Reading a minibinder's interface with a transposase helix-turn-helix domain

Our target is a putative transposase helix-turn-helix domain-containing protein from Bacillales, possibly just one domain of it: MLRGQKVFFRASKADLDRLYACNRESARVWNECLRLAKEHFLQHGCWITKNELQKQTKRKFHLHSQTIQAVCHKYLFARQAAHQAIQQGHPARYPYKKKKYFPTKWAKDGFKIYENGKMGLSMGIHHGKRKKPIVVYASHLPKGTIKEIECCWDQGLFWL

Our starting design is an 83-residue minibinder: GSGEDEARSLAFLREIRRSLLRLFRILESGDNSYLDQIRNELERLRDQVREYRRRNPGKYVQDVAQLLDIIDDLMEEAARQMQ

Modelled complex:
């Protein structure tokens, strides 16, 4: 049983530049999660909640809303994983490293699949206007329902 | 007793967090006039947290771990700004 696959894809130069910008912007979300969590703990002595983290990052980045939420969820998951390891006595560290690039994820509401491997990756609404989706052409698609798509700057598309 | 020890621990942890928040905000500002002083203060705070951990094994383990991680993170940031 296969889960998550790397696939080749094609896109216009403009859309490739937009994918690159998405990975930069996703890193900015991750770095803001690091900043907000550090500040919150130092200020209040407890962890920033999921709801507060999402509130503080909402609509502040040039990404689909679910893409921003996906980065927040990855931060929270990494923090919980480190916490569990520390509780078990393993060497681990809470998330701390700033990133220049970060994988960009589109959840089920953030993409549309068309014929012949064509896919539209939503950029959401900005200042009341729906942004044009990023268009990519994947070399192949796996059988079954694709639940999410992840783009990594130097690795291509992965679906899960 | 036990209530006084608990209050003392909470006050200590609060003071460490307060000191670190101040240093964090200076580093965020990009003002590099005090980097040597910030690094010295971070080392002092790290020693204090390590001493607390030594004297109080098993108390506030997650808080102590997070404070030491934040101190290391801020030391790395201060070093980066010095270069």
């Amino acid at each position: 049983m296969l889960r998550g696959q790397k696939v080749f894809f094609r896109a216009s130069k403009a859309d490739l530049d937009r994918l690159y910008a998405c990975n930069r912007e996703s890193a900015r979300v991750w770095n803001e999660c690091l900043r907000l969590a550090k500040e919150h703990f130092l200020q209040h002595g407890c962890w920033i909640t999921k709801n507060e983290l999402q509130k503080q990052t909402k609509r502040k980045f040039h990404l689909h809303s679910q893409t921003i939420q996906a980065v927040c969820h990855k931060y929270l998951f990494a923090r919980q994983a480190a916490h569990q390891a520390i509780q078990q006595g393993h060497p681990a560290r809470y998330p701390y490293k700033k990133k220049k690039y970060f994988p960009t994820k589109w959840a089920k509401d953030g993409f549309k699949i068309y014929e012949n491997g064509k896919m539209g990756l939503s950029m959401g609404i900005h200042h009341g206007k729906r942004k044009k989706p990023i268009v990519v052409y994947a070399s192949h698609l796996p059988k079954g329902t694709i639940k999410e798509i992840e783009c990594c700057w130097d690795q291509g598309l992965f679906w899960l | 007793g036990s209530g006084e020890d608990e209050a003392r621990s909470l006050a200590f942890l609060r003071e460490i967090r307060r000191s670190l928040l101040r240093l964090f905000r200076i580093l965020e500002s990009g003002d590099n006039s005090y980097l040597d002083q910030i690094r010295n203060e971070l080392e002092r705070l790290r020693d204090q947290v390590r001493e607390y951990r030594r004297r109080n094994p098993g108390k506030y383990v997650q808080d102590v771990a997070q404070l030491l991680d934040i101190i290391d993170d801020l030391m790395e940031e201060a070093a980066r700004q010095m270069q």

The site centres on a target helix carrying Phe41 and Leu42, flanked by Arg35, Lys38 and Glu39. His83, Ile86 and Gln87 sit on another helix, and Trp47, Arg93, Tyr94 and Lys98 on loops. The binder meets this surface with helix 1, which includes positions 17 to 28, and helix 3, which includes 62 to 80.

Every structure here, and every gain, loss or tie, is a computed estimate and not a measurement. Each trial makes its swaps in the best design so far, which we call the parent.

In the first trial, think of p.Leu21Asn/p.Asp63Lys/p.Ala65Glu as a large predicted downgrade to binding. The binder's Leu21 rests against the target's Leu42 and Gln43, whereas asparagine keeps only Leu42. Lys63 trades contact with the target's Phe41 for a hydrogen bond to the Gly45 backbone, and Glu65 stays against Ile86. Putting polar groups beside nonpolar ones may cost more than new hydrogen bonds repay.

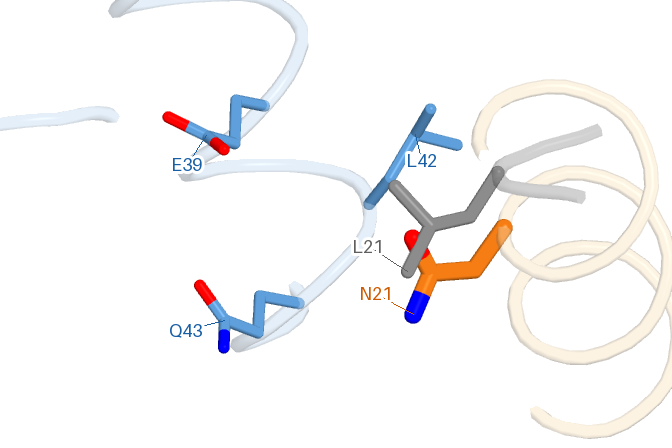
The p.Leu21Asn swap beside target Glu39, Leu42 and Gln43, with the old side chain gray, the new one orange and the target's residues blue. Here and below, any dashes link polar atoms that lie close in one sampled model; a bond that most other predictions lack is treated as absent in the text.

Relative to the parent, p.Arg17Tyr/p.Asp72Asn/p.Glu76Tyr is predicted to strongly disfavor complex formation. The parent's Arg17 lies along the target's Phe41, Leu42 and Gly45, while Glu76 forms a salt bridge with Arg93 and Asp72 grazes it. Removing both acids may matter, but the variant has no reliable pose to inspect.

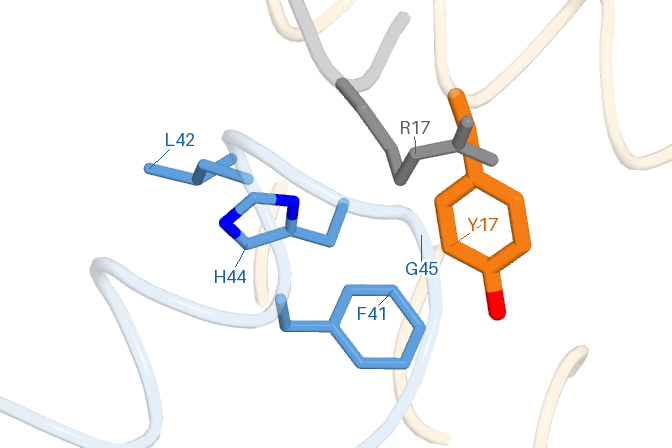
The p.Arg17Tyr swap near target Phe41, Leu42, His44 and Gly45.

With p.Leu21Asp/p.Glu28Gln, the binder is expected to grip the target far worse. Its placement is uncertain, so we reason from the parent. Aspartate would put a charge beside the target's Leu42, and glutamine cannot keep Glu28's salt bridge to the target's Arg35.

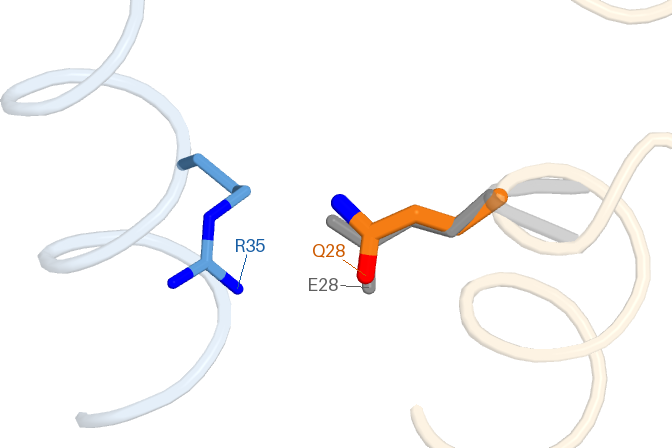
The p.Glu28Gln swap, laid onto the parent's pose, with target Arg35.

Think of p.Ala65Val/p.Gln66Glu as roughly neutral for predicted binding. Valine touches the target's Ile86 as alanine does. Position 66 stays against the target's Phe41 and Tyr94, exchanging a hydrogen bond to Trp47 for a salt bridge to Arg79. That looks like an even trade, and we keep the parent.

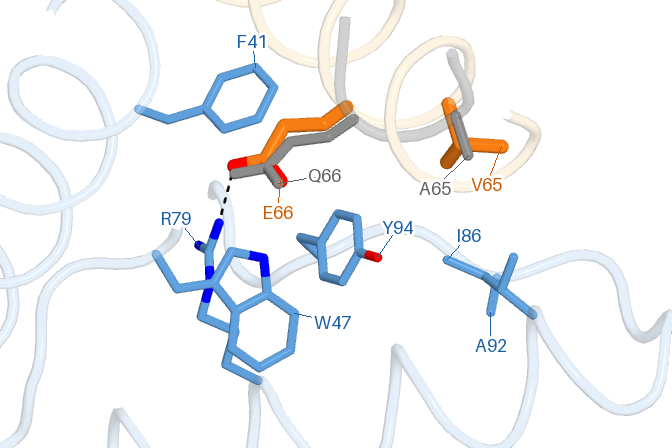
The p.Ala65Val/p.Gln66Glu swaps among target Phe41, Trp47, Arg79, Ile86 and Tyr94.

Against the parent, p.Gln62Arg/p.Asp73Lys seems, in the model, to weigh heavily against the complex. The binder's Gln62 sits against the target's His83, and Asp73 against Tyr96. Both swaps add positive charge facing a surface rich in lysine and arginine, so repulsion is plausible, though no dependable pose emerges to confirm it.

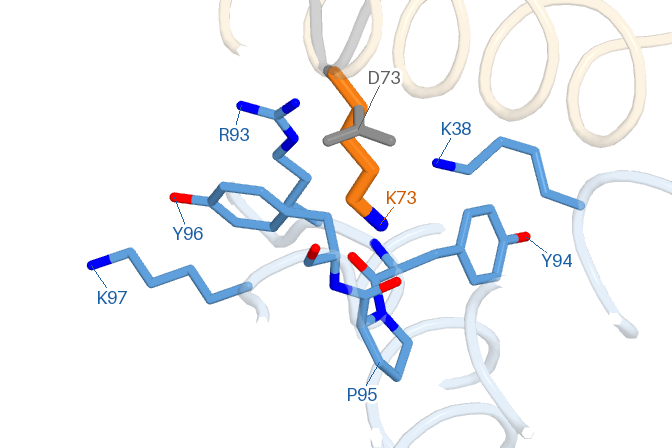
The p.Asp73Lys swap, laid onto the parent's pose, near target Lys38, Arg93 and Tyr96.

With p.Leu20Glu/p.Asp63Gly/p.Glu76Gly, the predicted grip is much weaker, and the model cannot settle on a placement. An acid replaces the leucine covering the target's Leu42, and the side chains that meet its Phe41 and Arg93 disappear. Two glycines may also loosen helix 3.

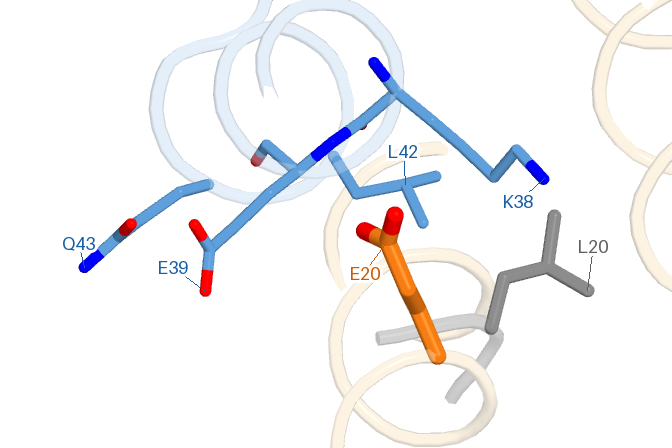
The p.Leu20Glu swap, laid onto the parent's pose, near target Lys38, Glu39, Leu42 and Gln43.

Take p.Leu21Met/p.Arg25Pro/p.Ala65Val as a steep downgrade in computed binding. Met21 keeps the target's Leu42 but loses Gln43, and Val65 reaches Tyr94 as well as Ile86. Pro25 gives up the salt bridge to the target's Glu39, and the binder's Glu28 loses its bridge to Arg35. Proline is the natural suspect, since it breaks a helix's backbone hydrogen bonding, but it is not tested alone.

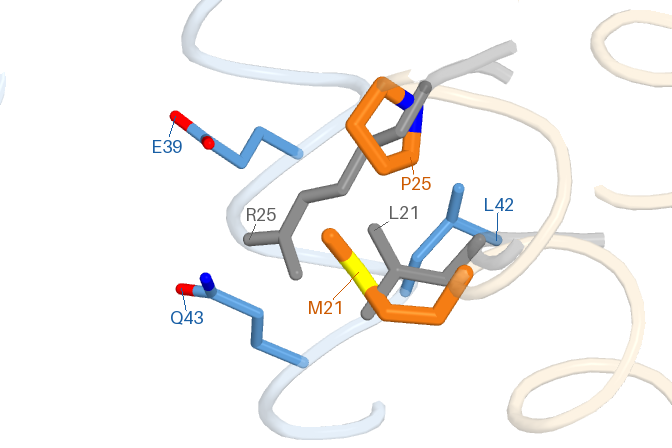
The p.Leu21Met/p.Arg25Pro swaps facing target Glu39, Leu42 and Gln43.

Relative to the parent, p.Gln62His/p.Gln66Met/p.Glu76Asp is predicted to favor complex formation. Where Gln62 simply leans on the target's His83, histidine hydrogen-bonds to it and also reaches Ile86 and Gln87. Met66 replaces the hydrogen bond to the target's Trp47 with nonpolar contact, keeping Phe41 and Tyr94. The shorter Asp76 lets go of Arg93, so that bridge appears dispensable here. All three swaps carry forward into the new parent.

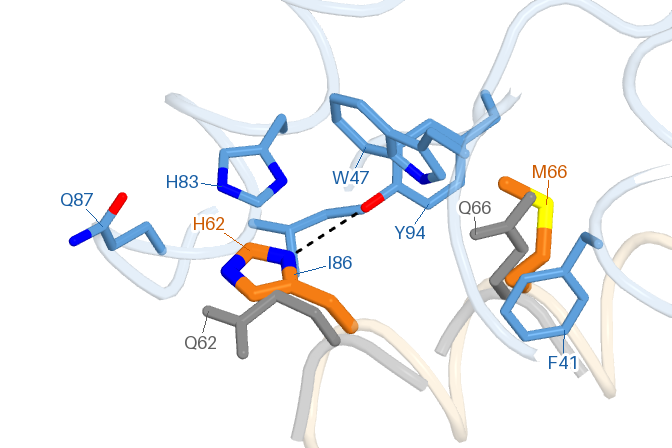
The p.Gln62His/p.Gln66Met swaps with target Phe41, Trp47, His83, Ile86, Gln87 and Tyr94.

With p.His62Asn/p.Met66Ala, the binder is expected to grip the target better. Asn62 retains histidine's contacts and adds hydrogen bonds to the target's His83 backbone and to Tyr94. Little Ala66 still touches the target's Phe41, Trp47 and Tyr94, although the binder's Asp69 loses a salt bridge to Arg93. Perhaps the smaller pair lets helix 3 seat more snugly. We carry both forward, and this becomes the parent.

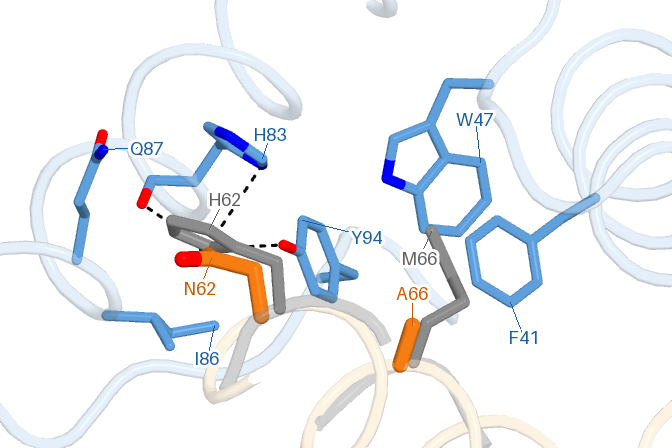
The p.His62Asn/p.Met66Ala swaps with target Phe41, Trp47, His83, Ile86, Gln87 and Tyr94.

Think of p.Phe24Tyr/p.Ile70Val as a predicted downgrade to binding. Tyr24 meets the target's Lys38, Glu39 and Leu42 just as phenylalanine does. Valine, a carbon shorter than isoleucine, holds Lys38 and Leu42 but no longer reaches Phe41. That gap may contribute, as may the loss of a salt bridge between the binder's Glu77 and the target's Lys98.

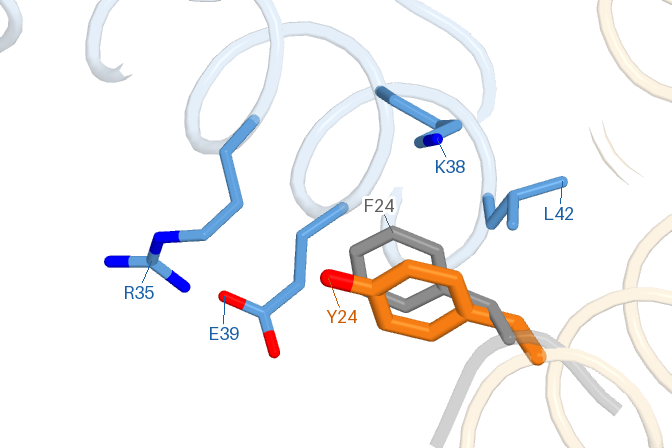
The p.Phe24Tyr swap beside target Arg35, Lys38, Glu39 and Leu42.

Compared with the parent, p.Arg25Leu/p.Asp63Asn seems to leave predicted complex formation about unchanged. Leu25 only brushes the target's Glu39, forfeiting the salt bridge, while Asn63 settles against Phe41, which aspartate only skims in this parent. Either the effects cancel or neither is large. This suggests that the lost bridge alone does not explain the proline trial. The parent stays.

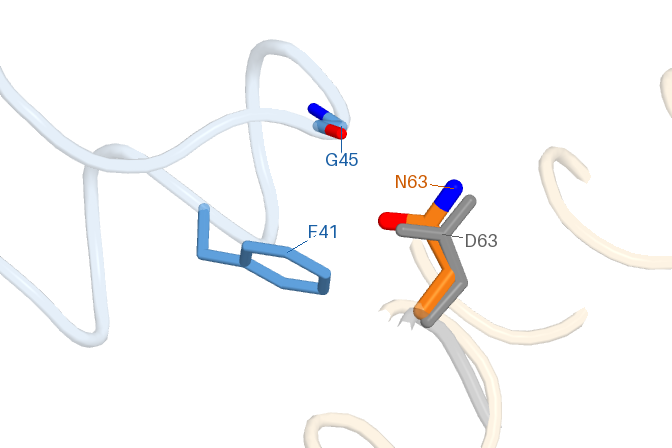
The p.Asp63Asn swap next to target Phe41 and Gly45.

With p.Arg17Tyr/p.Glu77Trp, the modelled grip is far worse, and no trustworthy pose is found. Tryptophan cannot replace Glu77's salt bridge to the target's Lys98. This is also another large drop involving Tyr17, whose stiff ring may fit poorly where arginine follows the target's Phe41, Leu42 and Gly45. Its companion swaps leave that unproven.

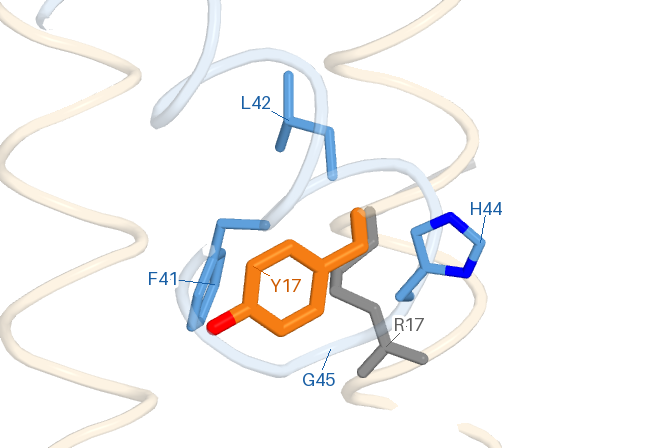
The p.Arg17Tyr swap, laid onto the parent's pose, near target Phe41, Leu42, His44 and Gly45.

Regard p.Leu20Tyr/p.Asp72Tyr as a major downgrade to expected binding. The parent's Leu20 meets the target's Leu42, and Asp72 is at the fringe of Arg93. With the variant's position unresolved, the contacts cannot tell us which tyrosine is the trouble.

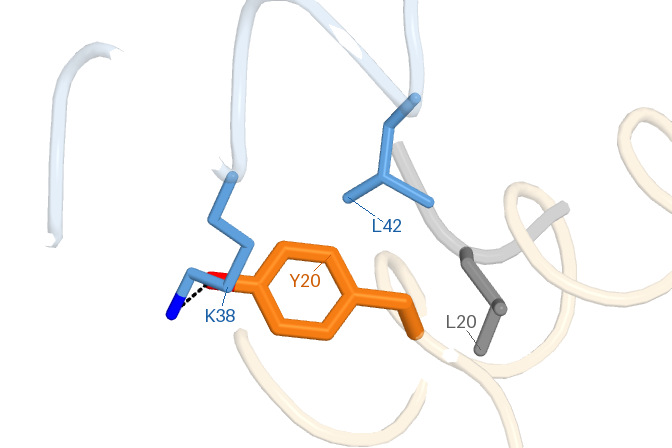
The p.Leu20Tyr swap near target Lys38 and Leu42.

Relative to the parent, p.Leu20Trp/p.Ile70Met is computed to disfavor complex formation. Trp20 adds the target's Lys38 to its Leu42 contact, and Met70 keeps isoleucine's partners. But the binder's Phe24 comes away from Lys38 and Glu39, and Leu21 from Gln43. The large ring may gain its contact at its neighbors' expense.

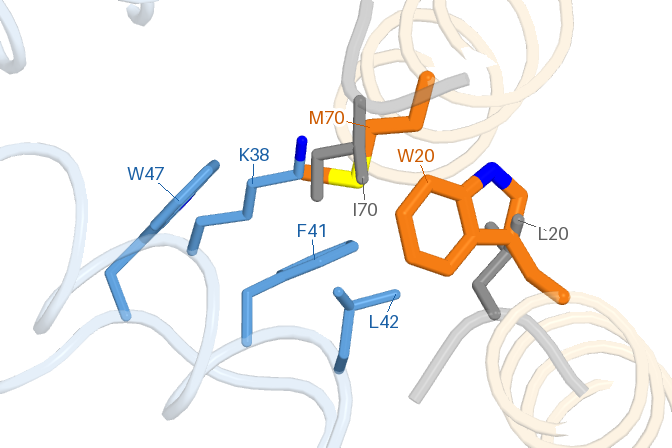
The p.Leu20Trp/p.Ile70Met swaps among target Lys38, Phe41, Leu42 and Trp47.

With p.Arg17Lys/p.Phe24Leu/p.Ala66Gly, the binder is predicted to grip the target worse. Lys17 preserves arginine's contacts, but Leu24 loses the target's Leu42, and Gly66 hardly reaches Phe41, Trp47 and Tyr94. Thinner nonpolar contact on both helices is a likely explanation.

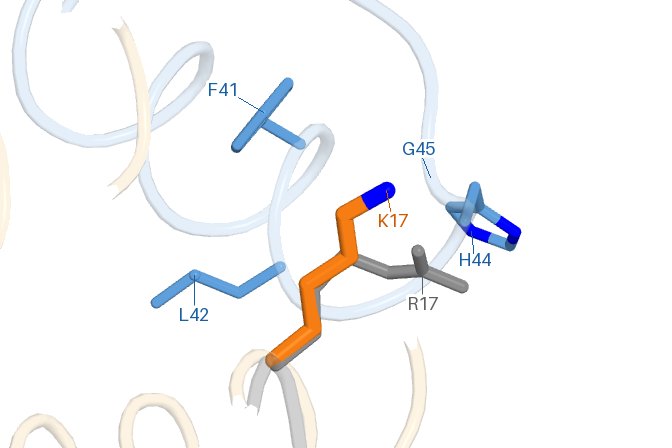
The p.Arg17Lys swap near target Phe41, Leu42, His44 and Gly45.

The best design overall is therefore the starting binder with p.Gln62Asn/p.Gln66Ala/p.Glu76Asp. It has a confidently modelled interface and is predicted to bind better than the start.

Here is its sequence: GSGEDEARSLAFLREIRRSLLRLFRILESGDNSYLDQIRNELERLRDQVREYRRRNPGKYVNDVAALLDIIDDLMDEAARQMQ

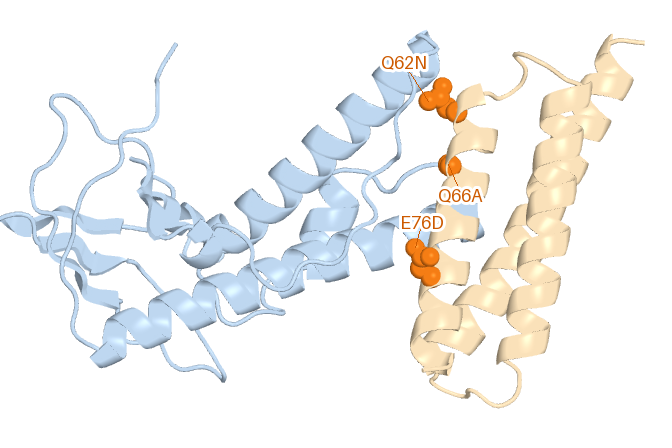
The whole final complex, with the target pale blue, the binder pale orange and the side chains that differ from the start as orange spheres.

So what does this target want? The predictions favor a nonpolar cover over its Phe41 and Leu42, supplied by the binder's Leu20, Leu21, Phe24, Leu67 and Ile70, with the long chain of Arg17 alongside. They favor a compact hydrogen-bonding residue, asparagine, at binder position 62, facing the target's His83 and Tyr94. At 66 they favor a small side chain, alanine, against Phe41, Trp47 and Tyr94.

Around this patch, the favored design pairs its Glu28, Asp73 and Glu77 with the target's Arg35, Lys38 and Lys98. The salt bridges from binder positions 25 and 76 look more negotiable.

The predictions argue against polar or charged residues at 20 and 21, aromatic rings at 17 and 20, trimming 24 or 70, added positive charge on helix 3, and proline or glycine within the contacting helices. Because every trial combines swaps, these preferences remain inferences about individual positions.